# Designing a minibinder for an IPT/TIG domain-containing protein

A single arginine stands out in this site on an IPT/TIG domain-containing protein from Micrococcales, the only positively charged residue among strands and loops rich in threonine, valine and leucine. The binder is a 63-residue minibinder. All structures and changes in binding described here are computed predictions, not laboratory measurements.

Target sequence: MSTQVPLPAGATLGKSFEYGLDVNIGTSASPVWQPVRRISNFNPTPTPRTQDAQTYDDLGADNQDVTGWSFALAFNVQVNRLVSTGLYLPEIEALLARTEPDATGELATIEVRWYHKPAQGTPNPNDARQGLATVATSRVNTGPAGEIETLSVTLTGKGPAQKITNPFTGWGTTASPTVQSVLPPGEGANELVTITGSNLLGATAVTFGGTAATDFTVVSATTIVASLPAGSAGSAPVVVTTPAGPSPAAAYTRAV

Starting binder: SLEENIRYILRQFGVDDEDVFLKLLDFFIASGVPFTIDEMRPIIIFYLKKKGNKSFKKWLKKQ

Co-folded model of the target and the binder:
Amino acid sequence: MSTQVPLPAGATLGKSFEYGLDVNIGTSASPVWQPVRRISNFNPTPTPRTQDAQTYDDLGADNQDVTGWSFALAFNVQVNRLVSTGLYLPEIEALLARTEPDATGELATIEVRWYHKPAQGTPNPNDARQGLATVATSRVNTGPAGEIETLSVTLTGKGPAQKITNPFTGWGTTASPTVQSVLPPGEGANELVTITGSNLLGATAVTFGGTAATDFTVVSATTIVASLPAGSAGSAPVVVTTPAGPSPAAAYTRAV
Amino acid sequence: SLEENIRYILRQFGVDDEDVFLKLLDFFIASGVPFTIDEMRPIIIFYLKKKGNKSFKKWLKKQ
């Protein structure tokens, strides 16, 4: 069935062919783009809007304000649960939250972007779009054993998709993490702090004065929430480590 | 508002506890970050789990 094709550098098995899909879990002004991974059958479709007695004079060409067009995105995604909570990954929870019966206004829409993400070579700079959509989902589970739950997702655009600069910069990131702040000050063992910075996605360790945090969760590329380990009051500089390496240490003064 | 968002999420998790609400409000204010509701949800989950909240544990069993 399958042919033998060499994998390009940085490619992984089982990913969607040549497209990335992100959902914004931040704000429009300060977006936090969370990739939706393990998707298949991704099918973006521009959708003309049909209006009574309305004449469309331009279907997206040369007019940035074409309001007679929308879009649809259809895909399947394998869903994984966090062992500790039983909840899905953040991008999946964001999609599902938009389908809640009490979701209104902002809570009923999600901002998405989709872009050319080539296995090799330069990303197509003209093939990247962003838009607002409503969410419809259904569960497709092919067996009771195995726990491989699949979510069928349809995103229906609320207006046209906008062209954007293609955000794909290549396979893998070499950017090292940074830590800008750790708040609140003076926390002690098993208390929580918010770590803000950059390039925090994929963090594998958080340390306080060289001692590993009791636990942490990566909220976004800019935010981690961590639980302090046992330790003595005093200086406990914070380091976040990702596959790109450790952050510069950020000063933090802890309690016991 | 921050308060409305916290209460909305806690209601979704079956947590009706004013002390938990106030502690979360203090945590978010102290964080210095204007989190969106999507960002707040995993943080609140992490908090509830670390604190061993009984109502949240009950909610988890229903999932």

Initially, the binder's helices 2 and 3 lie against target strands bearing L192, V219 and V225, while binder D38 pairs with that arginine, R98. Each design makes substitutions in the baseline, the best binder so far, and is compared with it.

## Design 1: Y8R/E39A/L60M

What happens when three interface residues on different helices change together?

Result: The design comes out far behind in the prediction. Binder position 8 loses its hydrogen bond to target D102, A39 only grazes target V219, and M60 leaves target T85. Binder F27, S31 and F35 also lose contacts, so the damage is spread out and no single substitution can be blamed.

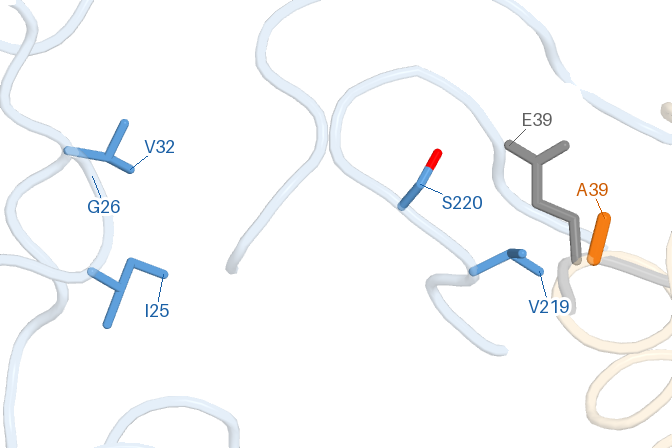
E39A near target I25, V219 and S220, with the old side chain gray, the new one orange and target residues blue. Throughout, dashed lines are the polar contacts of just the one model drawn; the discussion ignores those that don't recur across predictions.

## Design 2: F46L

Can leucine stand in for this phenylalanine on helix 3?

Result: In the prediction, leucine comes out behind. Binder F46 spans target L192, D215, F216, T217 and V225, whereas L46 misses F216 and T217. The broad ring probably covers these strands better than a smaller, branched side chain can.

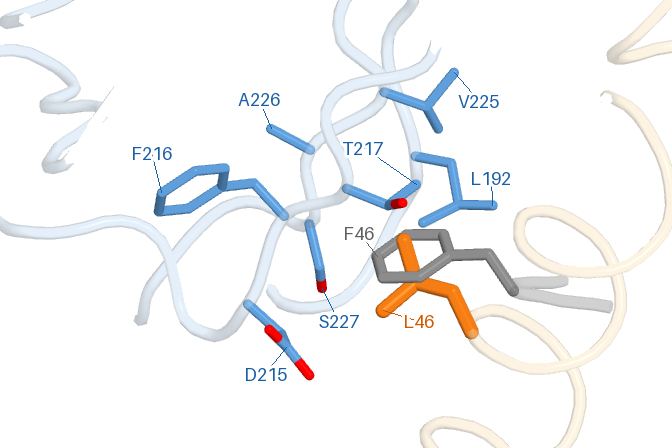
F46L beside target L192, D215, F216, T217 and V225.

## Design 3: Y8F

What does the tyrosine hydroxyl on helix 1 contribute?

Result: The prediction is about level, and the baseline stays. Binder F8 cannot make the hydrogen bond to target D102 and hardly reaches it. That bond seems to add little, perhaps because water can satisfy both partners instead.

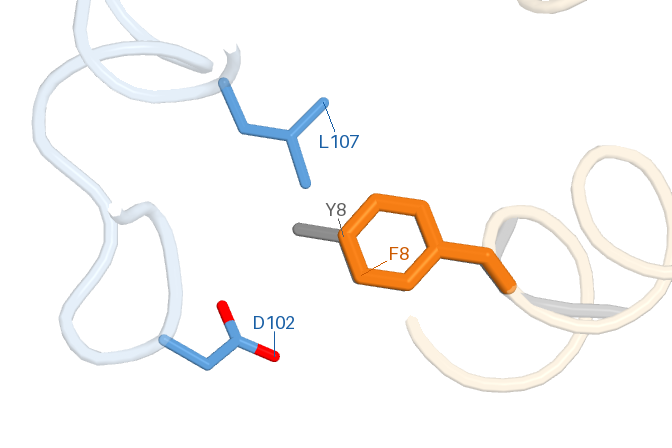
Y8F with target D102 and L107.

## Design 4: S31N/K49E/K51Y

How does the binder respond to an amide on helix 2 and two fewer lysines on helix 3?

Result: This combination lands far behind in the prediction. Binder S31 had rested on target T194 and K49 on target S84, while K51 skimmed target N190. The variant cannot be placed reliably, so contacts cannot identify the cause.

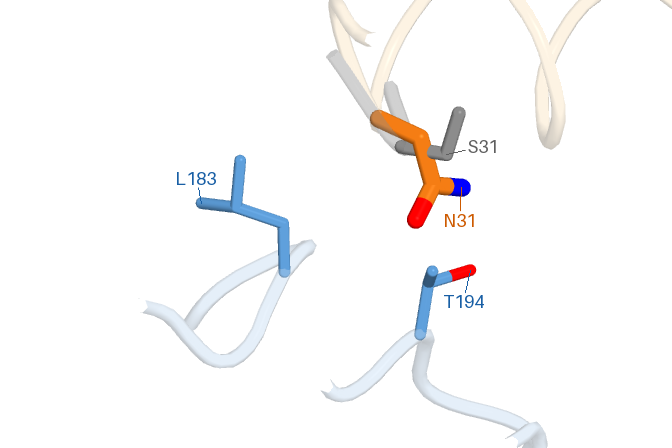
S31N near target L183 and T194, with the variant overlaid on the earlier pose.

## Design 5: K50E

What follows from reversing a charge on helix 3?

Result: Glutamate comes out ahead in the prediction, and K50E enters the baseline. Binder K50 only brushed target T214, D215 and S227, whereas E50 settles against S227. That contact may help, but it explains the gain only partly, since E50 also brings a negative charge close to target D215.

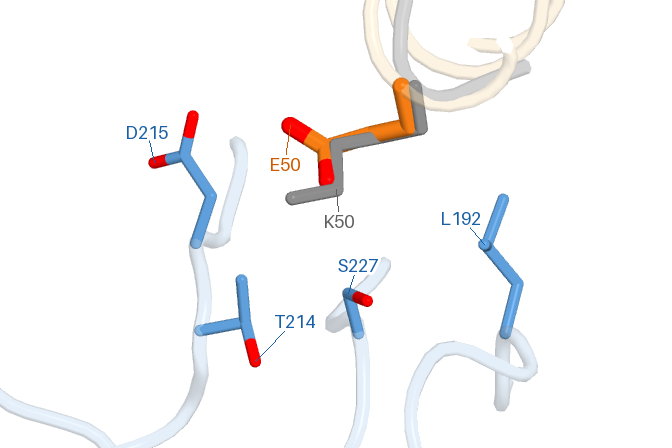
K50E among target L192, T214, D215 and S227.

## Design 6: V33T

Does a hydroxyl in place of a methyl matter in the loop after helix 2?

Result: The prediction puts threonine behind. Binder V33 lightly touches target T194 and T196, and T33 keeps only the latter, although binder S31 gains a hydrogen bond to T194. A nonpolar group may fit better here, but such faint contacts explain little.

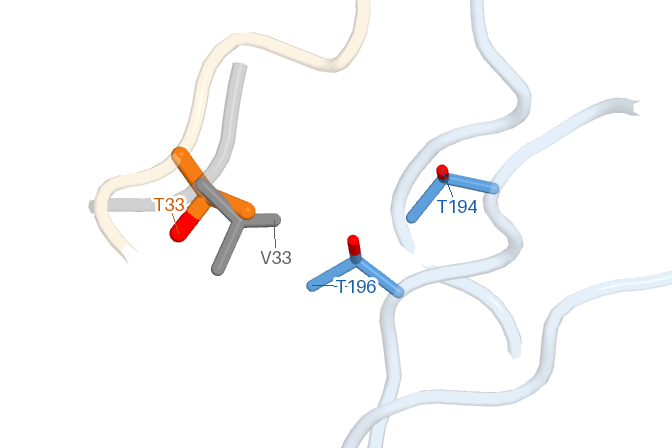
V33T next to target T194 and T196.

## Design 7: I43K/I45E/E50W

What if helix 3 takes two charges and a tryptophan?

Result: Predicted binding falls far behind, with no dependable placement of the binder. Binder I43 had met target V219 and V225, I45 target L87, and E50 target S227. Putting charges against nonpolar surfaces is a plausible cost, though the three substitutions cannot be separated.

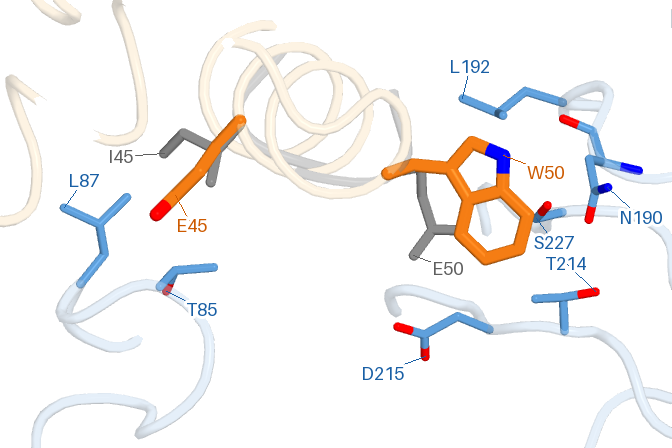
E50W and I45E near target L87, D215 and S227, with the variant overlaid on the earlier pose.

## Design 8: F27A/E50Q/L60E

How do an alanine on helix 2, an amide on helix 3 and an acid on helix 4 combine?

Result: They come out far behind in the prediction. Binder Q50 replaces the like-charge encounter with a hydrogen bond to target D215, but A27 gives up the ring's contacts with target L192, V193 and V225. E60 loses only a faint touch on target T85. The missing ring is the likeliest cause, though it is not tested alone.

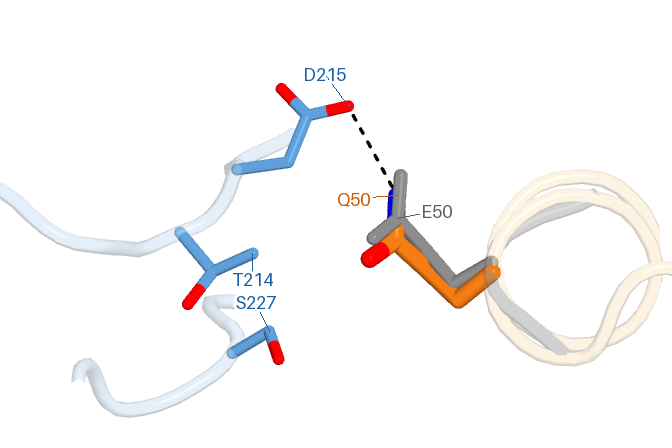
E50Q near target T214, D215 and S227, with the old binder overlaid on the new pose.

## Design 9: I43Y

How does an aromatic ring fare at this position on helix 3?

Result: Tyrosine ends up far behind in the prediction. Binder Y43 keeps target V225 but trades V219 for T194. The binder shifts, and its F27, S31 and F35 each lose a contact. The ring is probably too bulky for the space beside the two valines.

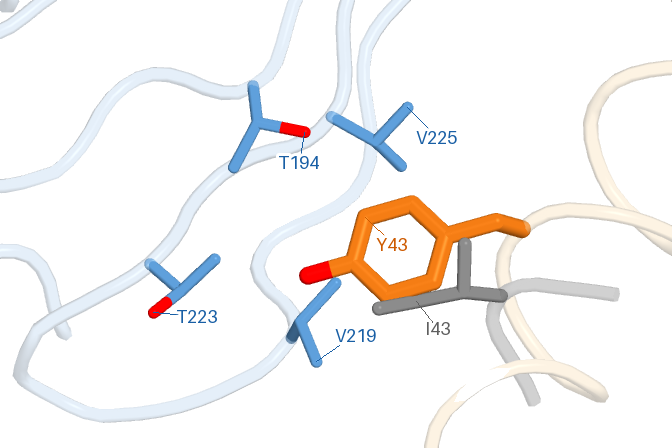
I43Y among target T194, V219, T223 and V225.

## Design 10: D38T/E39A/E50I

What happens when three acids on helix 3 become neutral?

Result: The prediction places this design far behind. Binder T38 loses the salt bridge to target R98 and the contact with I25, A39 leaves target V219, and the pose moves. I50 still meets target S227, so the losses at the start of the helix are the more likely cause.

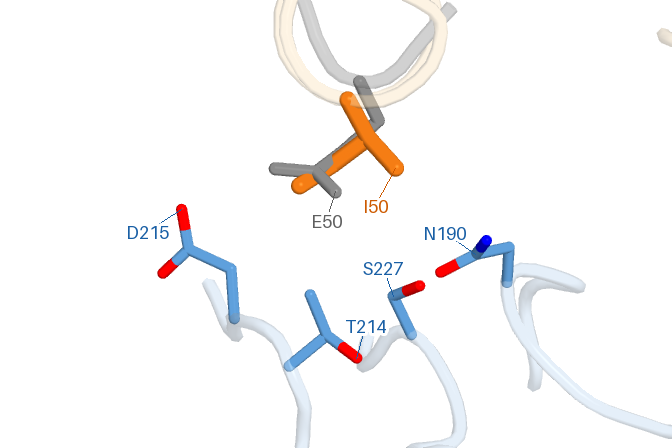
I50, from the E50I substitution, near target N190, T214, D215 and S227.

## Design 11: F13L/G32K/I43V

What comes of trimming two nonpolar side chains and putting lysine in a loop?

Result: The trio comes out ahead in the prediction and joins K50E in the baseline. Binder K32 reaches target L183, which glycine did not. V43 retains target V219 and V225, and binder F35 now meets V219 too. Position 13 stays off the interface. Lysine's hydrocarbon stem and valine's compactness may both help, but neither is isolated.

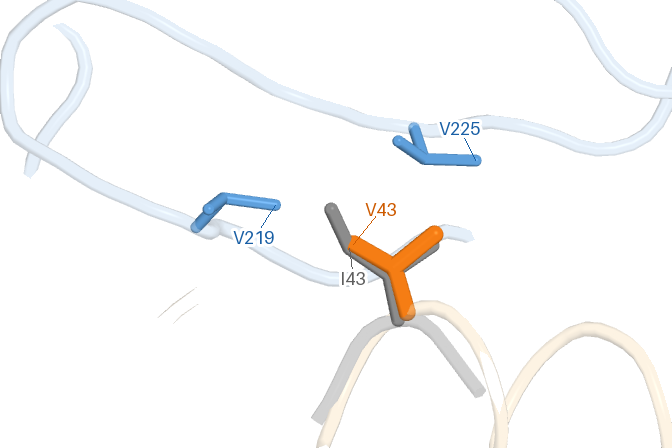
I43V facing target V219 and V225.

## Design 12: D19K/L22N/P34N

What effect do two substitutions on helix 2 and one in the following loop have?

Result: The two binders finish roughly even in the prediction, so the baseline is kept. None of these positions holds a lasting contact with the target before or after, which probably explains the tolerance.

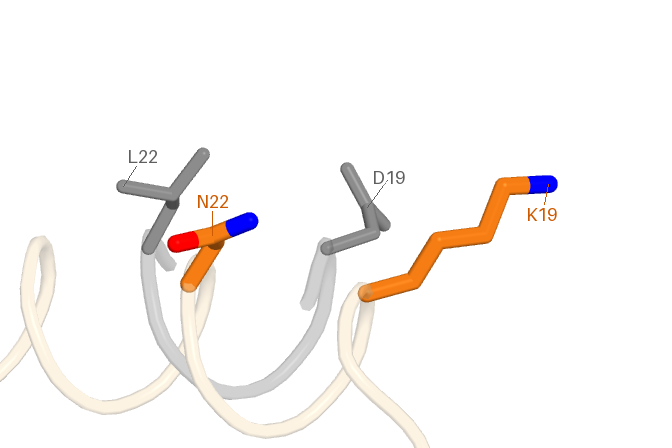
D19K and L22N, with no target residue close enough to draw.

## Design 13: F27A/P42I/Y47V

What if two rings give way to smaller residues while a proline on helix 3 becomes isoleucine?

Result: This design trails far behind in the prediction. Binder I42 gains target V219, but A27 loses target L192 and V225, and V47 scarcely reaches L192. The binder shifts, breaking the hydrogen bond from its T36 to the backbone of target I25. Uncovering L192 may be costly.

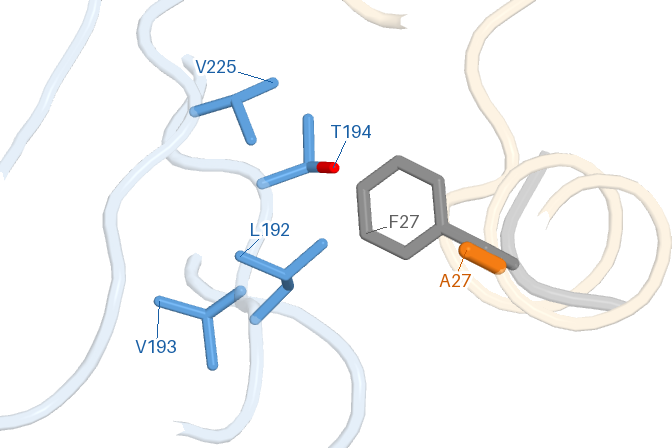
F27A beside target L192, V193, T194 and V225.

## Design 14: D38G/R41K/I45F

How does helix 3 handle a glycine, a different base and a new ring?

Result: It comes out behind in the prediction. Binder G38 loses target I25 and R98, K41 loses a slight touch on target A97, and F45 leaves target L87. The pose moves, and binder T36 again loses its hydrogen bond. This whole edge seems to loosen.

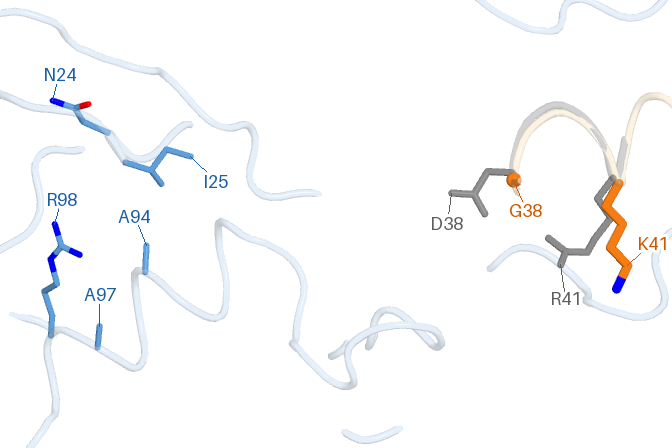
D38G and R41K near target I25, A94, A97 and R98.

## Design 15: Y8L/F35L/E39T

Can leucines replace two rings, with threonine at position 39?

Result: Far behind is where the prediction puts this variant. Binder L8 leaves target D102, and L35 loses target V219 and T223, although T39 retains V219. Binder F27 also slips off target V225. Since Y8F changes little, the loop's lost ring is a reasonable suspect, but not a proven one.

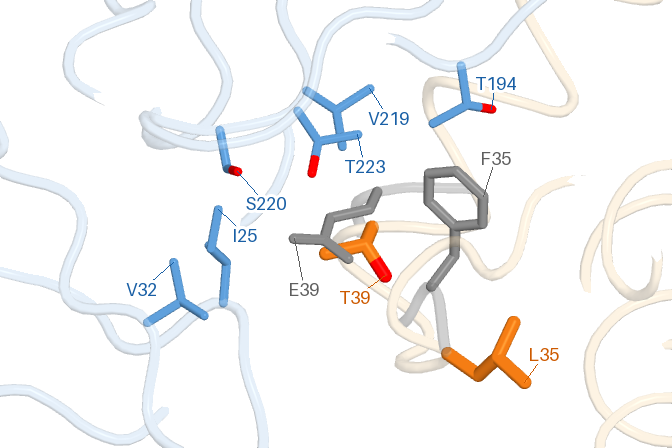
E39T and F35L near target T194, V219 and T223.

## Design 16: K32W/F35N/E39L

What if the loop gains one ring and loses another, while position 39 turns nonpolar?

Result: The design comes out behind in the prediction. Binder W32 keeps target L183, and L39 adds target I25 to V219. However, N35 loses target V219 and T223, and binder E50 loses a hydrogen bond to target S227. The added nonpolar contact apparently does not offset the losses.

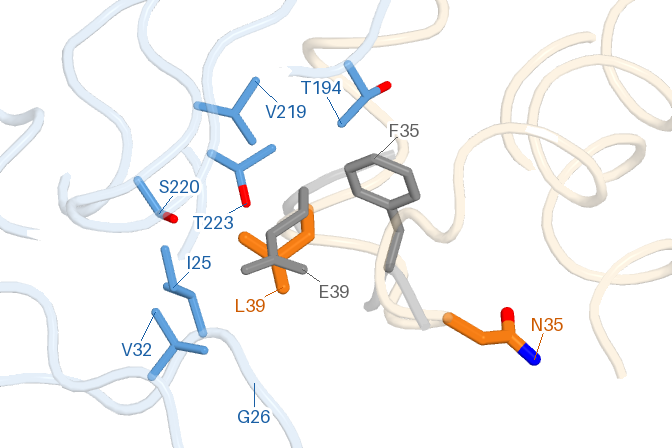
E39L and F35N near target I25, V219 and T223.

## What the target asks of a binder

The best binder is design 11, carrying F13L/G32K/I43V/K50E. It comes out far ahead of the start in the prediction, with a confidently modelled interface.

Final binder: SLEENIRYILRQLGVDDEDVFLKLLDFFIASKVPFTIDEMRPVIIFYLKEKGNKSFKKWLKKQ

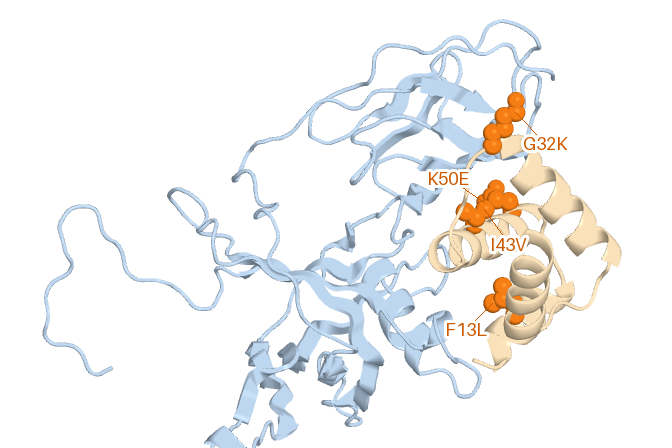
The final complex, with the target pale blue, the binder pale orange and side chains that differ from the start as orange spheres.

The predictions favor nonpolar cover over target L192, V219 and V225. Binder position 46 prefers phenylalanine to leucine, and position 43 suits compact valine or isoleucine. The rings of binder F27, F35 and Y47 also appear useful, although they are only changed in combination.

Around this core, the predictions favor binder E50 over lysine near target S227, and V33 over threonine. The best design also keeps binder D38 paired with target R98, T36 bonded to the backbone of target I25, I45 against target L87 and K32 against target L183. The hydroxyl of binder Y8 seems optional. The predictions argue against crowding position 43, shrinking the central rings and, less certainly, putting charges at 43 and 45 or removing the acid at 38.